The target was the bacterial DNA-directed RNA polymerase subunit omega.

Target sequence: MRLEQLTAKALETANIDRYQLAIAVAKRSEELLNGATTKLNVDVKKAKTADIALMEIAEGHITVKGFVNRD

Starting nanobody, numbered sequentially along its chain: EVQLVESGGGVVQPGRSLRLSCAASGFPFSNYLMHWVRQAPGKGLEWIGNIVIPDLIFYNPSLKSLVTISRDDSTNTLYLQMNSLRAEDTAIYYCARHRVSPPPRFYWGKGTLVTVSS

The two are predicted to dock like this:
């Protein structure tokens, strides 16, 4: 699946705007860098963690409700 | 050590275009949210936009038609393309790495000066 299609799917799946998605991807990417595991069948050490994060959000593996306190 | 070094600034005439670069080192660049911010003389910081992956870019609505942000993760470089430059675009332009995880933090570059002058 192309990156543009993944972004569109992630926006739809998480029901968020592009800014919120950018923040969610960045946050999850940092978690993966710090040793978080993924349910995706990918090698975290061989792939970009930002791409993994985008895929996780698009597939619904990661809930994007860390914006509950949007200050 | 996180380092961000902006380049490409200088004196340009109104109506011209300019591309700024931000060279990143000391961190896994491709995995982080990056911003461009500028500060005109005597004014506060103005956010230009951000990018986390090449196709996920968000712009300040007031600048959207004038700027394009891109990144080349193979060379650890962030870019800002500016078109139809005006005197009010005179500013120091900074790139920044955004740590989103607590505690949230920005890591700033040194800045590059752009002067738009006839």
């Amino acid at each position: 699946m192309r990156l543009e299609q993944l972004t569109a799917k992630a926006l739809e799946t998480a029901n968020i705007d592009r800014y919120q998605l950018a923040i969610a991807v960045a946050k999850r990417s940092e978690e993966l860098l710090n040793g978080a595991t993924t349910k995706l069948n990918v090698d975290v050490k061989k792939a970009k963690t930002a791409d993994i994060a985008l895929m996780e959000i698009a597939e619904g593996h990661i809930t994007v409700k860390g914006f509950v306190n949007r200050d | 050590e996180v380092q961000l070094v902006e380049s490409g600034g200088g004196v340009v005439q109104p109506g011209r275009s300019l591309r700024l670069s931000c060279a990143a080192s000391g961190f896994p660049f491709s995995n982080y949210l990056m911003h461009w911010v500028r500060q005109a003389p005597g004014k506060g910081l103005e956010w230009i936009g951000n990018i986390v992956i090449p196709d996920l870019i968000f712009y300040n609505p007031s600048l959207k038609s004038l700027v394009t942000i891109s990144r080349d993760d193979s060379t650890n470089t962030l870019y800002l393309q500016m078109n139809s430059l005006r005197a009010e675009d005179t500013a120091i332009y900074y790139c920044a790495r955004h740590r989103v995880s607590p505690p949230p933090r920005f890591y700033w570059g040194k800045g590059t000066l752009v002067t738009v002058s006839s």

All structures and binding outcomes were computed predictions, not laboratory measurements.

The first candidate carried V100F in the binder's CDR3 loop, where Val100 lay against target Ala26 and Lys27 and made a backbone hydrogen bond to Glu30. Binding was expected to be on par with that of the starting design, which remained the incumbent. Phe100 added contact with target Ile23 and Glu30, and binder Ser101 gained a hydrogen bond to target Asn34. The site apparently had room for a ring without needing one.

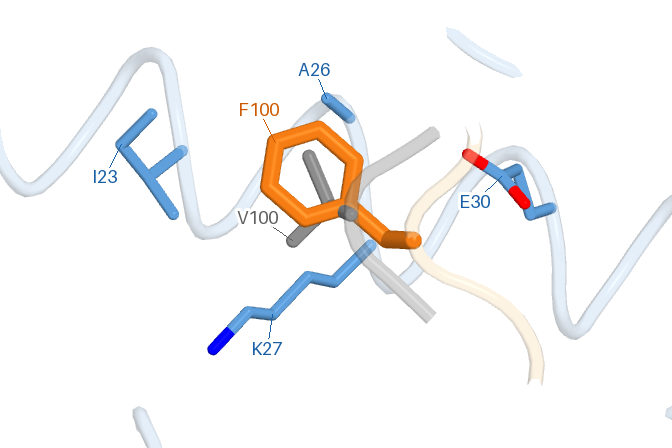
V100F beside target Ile23, Ala26, Lys27 and Glu30, with the old side chain in gray, the new one in orange and target residues in blue. Each close-up shows one of several predicted models, with close polar atoms joined by dashes; the discussion ignores those that don't recur across predictions.

S30Q lengthened a CDR1 serine that touched target Lys48. With this swap, engagement was predicted to be preserved, and the incumbent stayed. Gln30 met the same lysine, while binder Val100 lost contact with target Ala26. The longer polar side chain seemed to find nothing new.

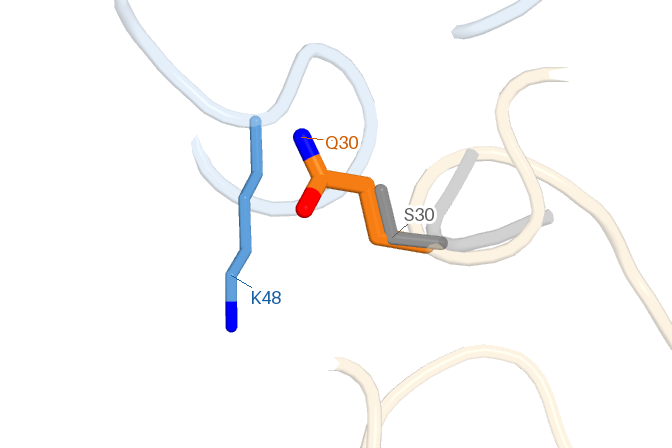
S30Q beside target Lys48.

In CDR2, I53T replaced an isoleucine that rested on target Leu3. This candidate outperformed the incumbent in modelled binding and took its place. Thr53 still touched Leu3, and binder Ser101 now also lay against target Glu30. Threonine keeps isoleucine's branched shape while being smaller and more polar, which may have suited the site, though the contacts offered no clear explanation.

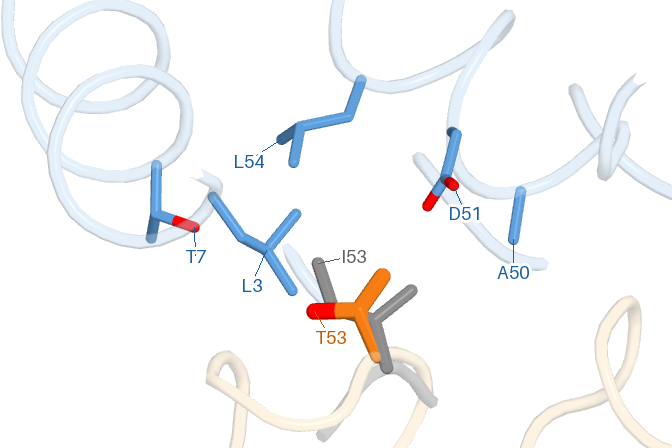
I53T among target Leu3, Thr7, Ala50 and Asp51.

V100F was then applied to the Thr53 design, whose Val100 still met target Ala26, Lys27 and Glu30. The swap was about neutral for predicted affinity and was not kept. The ring again reached target Ile23 and Glu30, while binder Ser101 traded its packing against Glu30 for a hydrogen bond to target Asn34. The added contacts apparently brought little net benefit.

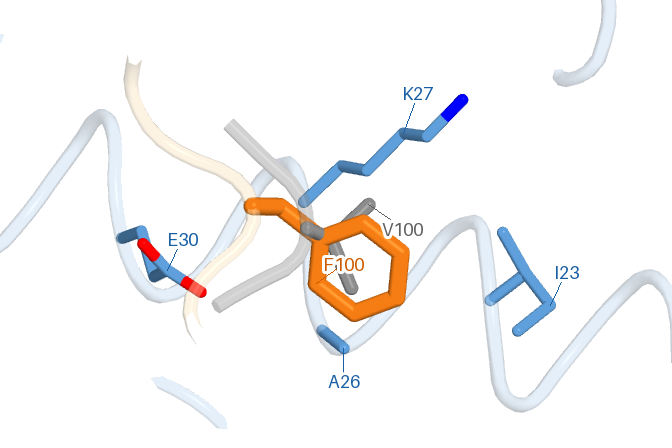
V100F with target Ile23, Ala26, Lys27 and Glu30.

D55L altered a CDR2 aspartate that touched target Leu3 and Glu4, despite sharing the latter's negative charge. Asp55 also hydrogen-bonded to target Thr7 and, through its backbone, to Arg18. This variant was expected to bind more weakly than the incumbent. Leu55 kept the packing and the backbone bond but lost the bond to Thr7. Elsewhere, binder Asp73 gained packing against target Lys48, and binder Val100 left target Ala26. The Thr7 bond was probably worth more than relief from charge repulsion.

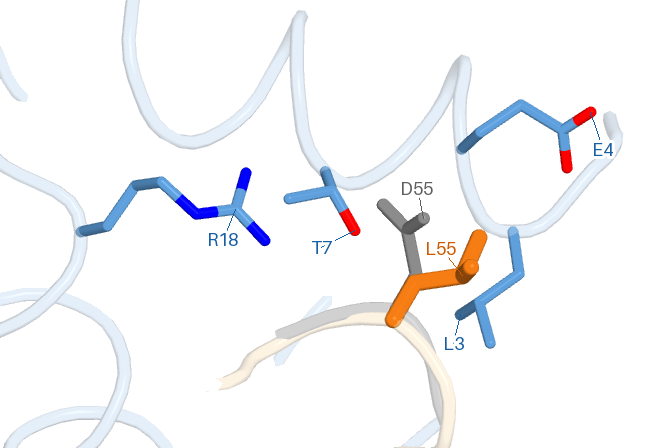
D55L beside target Leu3, Glu4, Thr7 and Arg18.

D55G removed the same side chain altogether from its place beside target Leu3, Glu4 and Thr7. With glycine there, engagement was predicted to be severely impaired. No reliable bound arrangement emerged, so new contacts could not be read. Glycine offers neither side-chain packing nor a side-chain hydrogen bond, and it may also have loosened the loop.

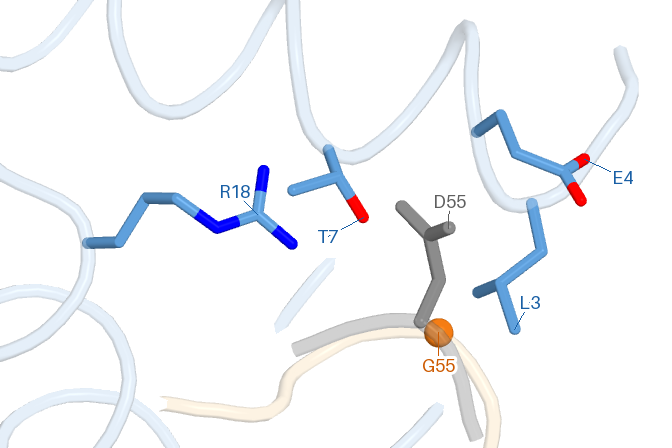
D55G with target Leu3, Glu4, Thr7 and Arg18.

P28W+Y32H+D55Y joined another replacement of Asp55 to two CDR1 swaps. Binder Pro28 had touched target Leu33, and binder Tyr32 had lain against target Glu30 and Leu33. The candidate underperformed the incumbent in computed binding. Trp28 found no lasting partner, His32 only grazed the tyrosine's former neighbours, and Tyr55 lacked the bond to Thr7. Binder Pro54 and Val100 also lost target Leu3 and Ala26, respectively. The result fitted a preference for aspartate at position 55, but the thinner CDR1 contacts could equally have contributed.

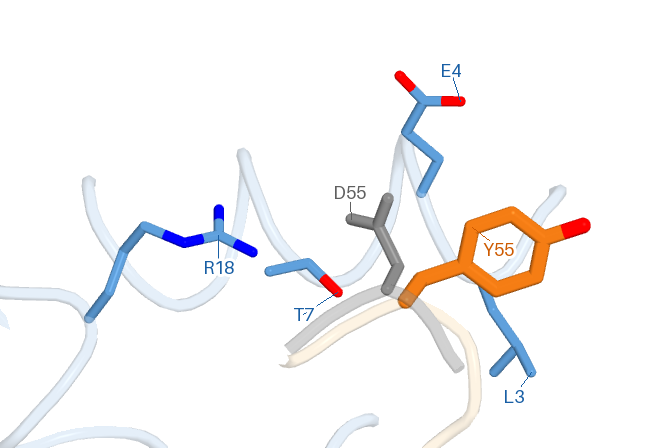
D55Y beside target Leu3, Glu4, Thr7 and Arg18.

H98M changed a CDR3 histidine that only brushed target Glu30. The swap sharply reduced predicted affinity, and the binder could not be placed on the target with confidence. So slight a contact did not explain the loss. His98 may instead have supported the shape of the loop.

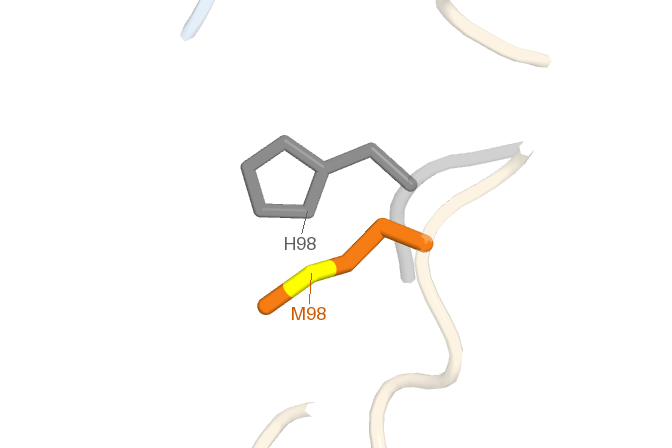
H98M, with the variant laid onto the incumbent's pose.

F58V shrank a CDR2 phenylalanine that leaned on target Tyr19. Binding was expected to be much stronger than the incumbent's, and the swap was carried forward alongside I53T. Val58 touched both Arg18 and Tyr19 of the target, and binder Thr53 gained contact with target Ala50. A compact hydrophobic side chain plausibly let the loop settle better against the target helix.

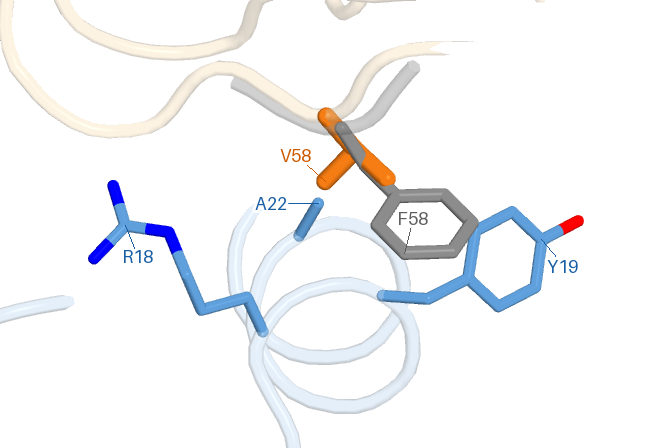
F58V beside target Arg18, Tyr19 and Ala22.

Next came N31G+N50D+L56Y. In CDR1, Asn31 had touched target Leu33 and Thr49, hydrogen-bonding to the side chain and backbone of Thr49 and, through its own backbone, to Ser29. In CDR2, Asn50 had skimmed target Tyr19 and Ala22, while Leu56 sat against target Arg18, Leu21 and Ala22. With these swaps, engagement was predicted to be greatly impaired. Gly31 kept only the Ser29 bond, and Asp50 grazed Ala22, although Tyr56 added contact with target Thr7 and a hydrogen bond to the Arg18 backbone. Binder Ser30, Val52 and Pro54 all lost packing. Losing the Thr49 bonds was a plausible cause, but the new charge and added bulk were never tested separately.

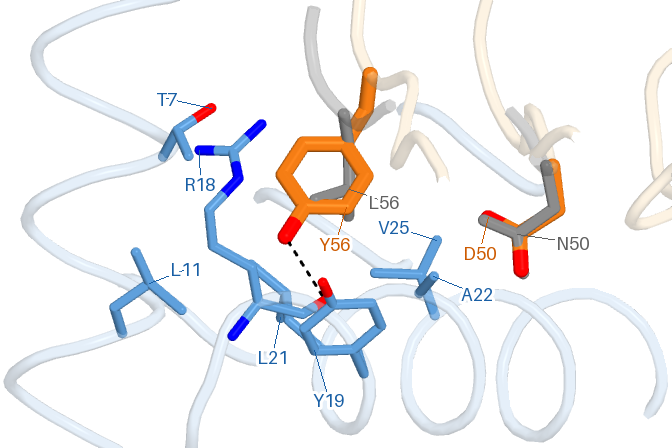
N50D+L56Y among target Thr7, Arg18, Tyr19, Leu21 and Ala22.

L33I+R99F+V100I spanned two loops. The binder's own Leu33, in CDR1, had touched target Ala26. In CDR3, Arg99 had brushed target Glu30, and Val100 had met target Ala26, Lys27 and Glu30. This candidate fell short of the incumbent in modelled binding. Yet each new side chain added contact with the target: Ile33 with Ala22, Phe99 with Glu30 and Ile100 with Ile23. Meanwhile, binder Val52 lost target Ala26, and binder Thr53 shifted from target Ala50 to Leu3, suggesting that the swaps together disturbed the fit of CDR2.

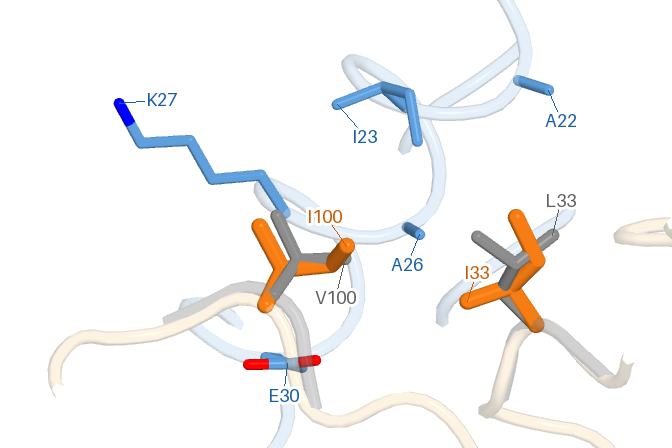
L33I+V100I beside target Ala22, Ile23, Ala26, Lys27 and Glu30.

R99S shortened that same arginine at the fringe of target Glu30. The swap left predicted affinity about unchanged, so the incumbent stood. Ser99 made similarly faint contact, which suggested that the arginine's positive charge had contributed little despite the nearby acid.

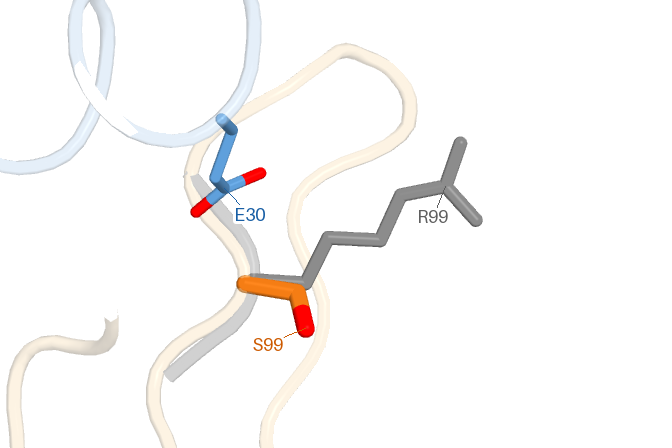
R99S beside target Glu30.

V100F returned on the design bearing Thr53 and Val58, again replacing a valine in contact with target Ala26, Lys27 and Glu30. Binding was expected to be comparable to the incumbent's, and the swap was set aside. Phe100 reached target Ile23 and Glu30, binder Ser101 bonded to target Asn34, and binder Leu33 picked up target Ala22. As before, valine seemed already to supply the packing that mattered.

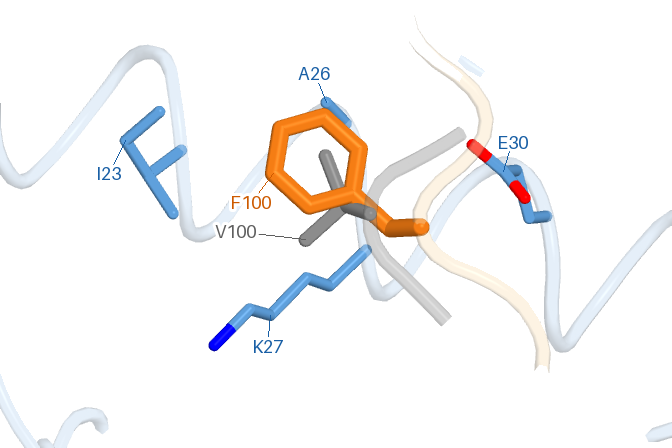
V100F against target Ile23, Ala26, Lys27 and Glu30.

F29I+R99S+V100F combined those two CDR3 swaps near target Glu30 with a change to Phe29, a CDR1 residue that had no persistent target contact. The candidate surpassed the incumbent in predicted binding and replaced it. Ile29 likewise lacked a steady partner, Ser99 grazed Glu30, and Phe100 added target Ile23, while binder Pro28 lost target Leu33. These contacts did not explain the gain. Since R99S and V100F had each been neutral alone, F29I may have adjusted CDR1 from within, or the swaps may have helped only in combination.

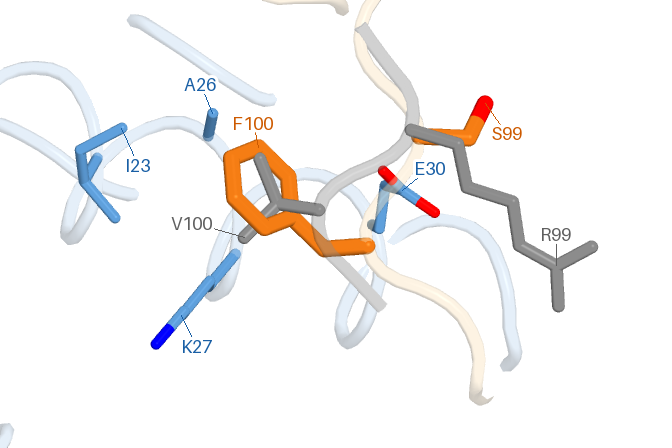
R99S+V100F beside target Ile23, Ala26, Lys27 and Glu30.

S30E+V52L+F100V altered all three loops of the new incumbent. Ser30 had touched target Lys48, Val52 had nestled against target Ala22, Val25 and Ala26, and Phe100 had covered target Ile23, Ala26 and Lys27. This variant was expected to bind far more weakly. Glu30 of the binder touched Lys48 without forming a salt bridge, Leu52 extended to target Ala50, and Val100 gave up Ile23. Binder Thr53 and Ser101 gained packing against target Leu3 and Glu30, respectively. Valine had served as well as phenylalanine at position 100 in earlier designs, so crowding at 52 or the charge at 30 seemed likelier causes, though neither was isolated.

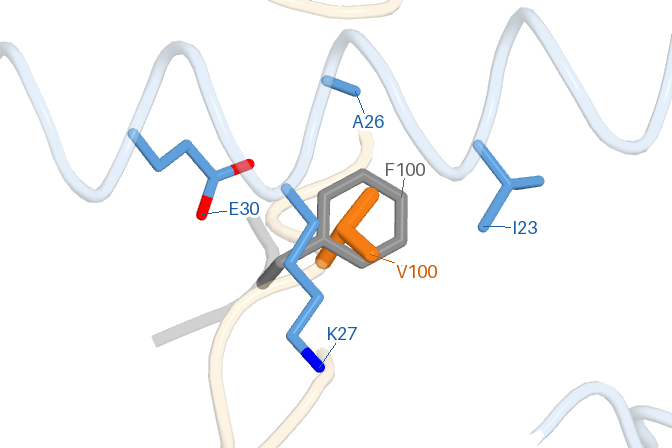
F100V beside target Ile23, Ala26, Lys27 and Glu30.

Y32D+T53I+S101F replaced the CDR1 tyrosine lying against target Glu30 and Leu33, the CDR2 threonine touching target Ala50, and the CDR3 serine hydrogen-bonded to Glu30. With these swaps, engagement was predicted to be badly impaired, and no dependable model of the complex emerged. Asp32 could have repelled Glu30, Phe101 lacked the serine's bonding hydroxyl, and Ile53 reversed an earlier gain, but their shares in the loss remained unknown.

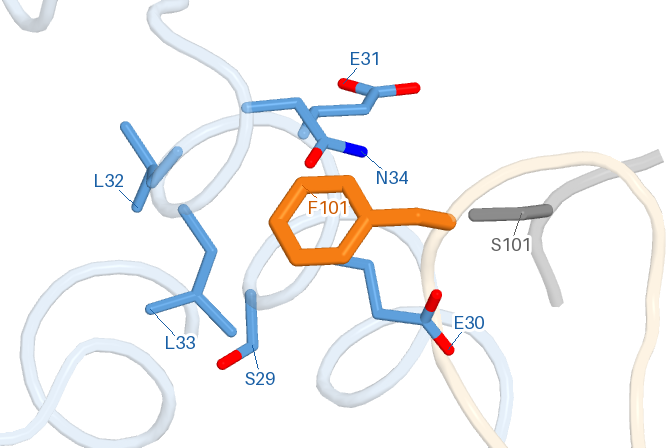
S101F laid onto the incumbent's pose, near target Ser29, Glu30, Leu33 and Asn34.

The best design overall carried F29I+I53T+F58V+R99S+V100F. Its interface was modelled with confidence, and it was predicted to bind far better than the starting nanobody.

Final sequence: EVQLVESGGGVVQPGRSLRLSCAASGFPISNYLMHWVRQAPGKGLEWIGNIVTPDLIVYNPSLKSLVTISRDDSTNTLYLQMNSLRAEDTAIYYCARHSFSPPPRFYWGKGTLVTVSS

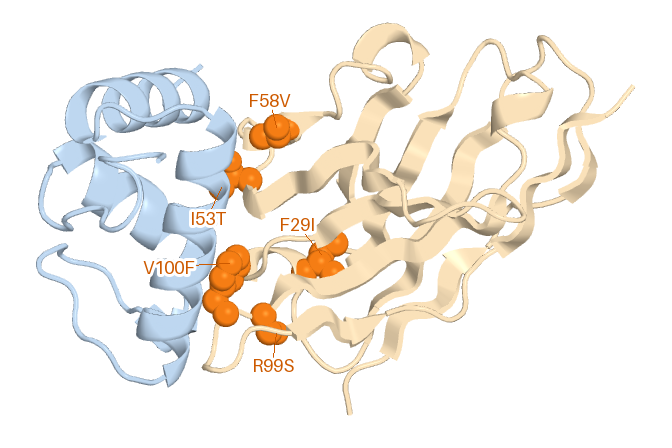
The whole final complex, with the target in pale blue, the binder in pale orange and side chains that differ from the start as orange spheres.

Against this largely helical surface, the predictions favored a compact CDR2: a small hydrophobic Val58 against target Arg18 and Tyr19, and threonine over isoleucine at position 53. Binder Val52 and Leu56 supplied aliphatic packing around target Ala22, and candidates that enlarged either fared poorly, although other swaps accompanied them. The favored polar contacts joined binder Asp55 to target Thr7, binder Asn31 to target Thr49, and binder Ser101 to target Glu30, with only Asp55 tested by single swaps. The best design also retained the aromatic Tyr32 against target Glu30 and Leu33, and a salt bridge from framework Asp73 to target Lys48.

Binder position 100 accepted valine or phenylalanine, and position 99 arginine or serine, with Ser99 and Phe100 favored in company with Ile29. The predictions argued most directly against replacing Asp55 or the inconspicuous His98, and they gave no reward for adding bulk merely to touch more of the target.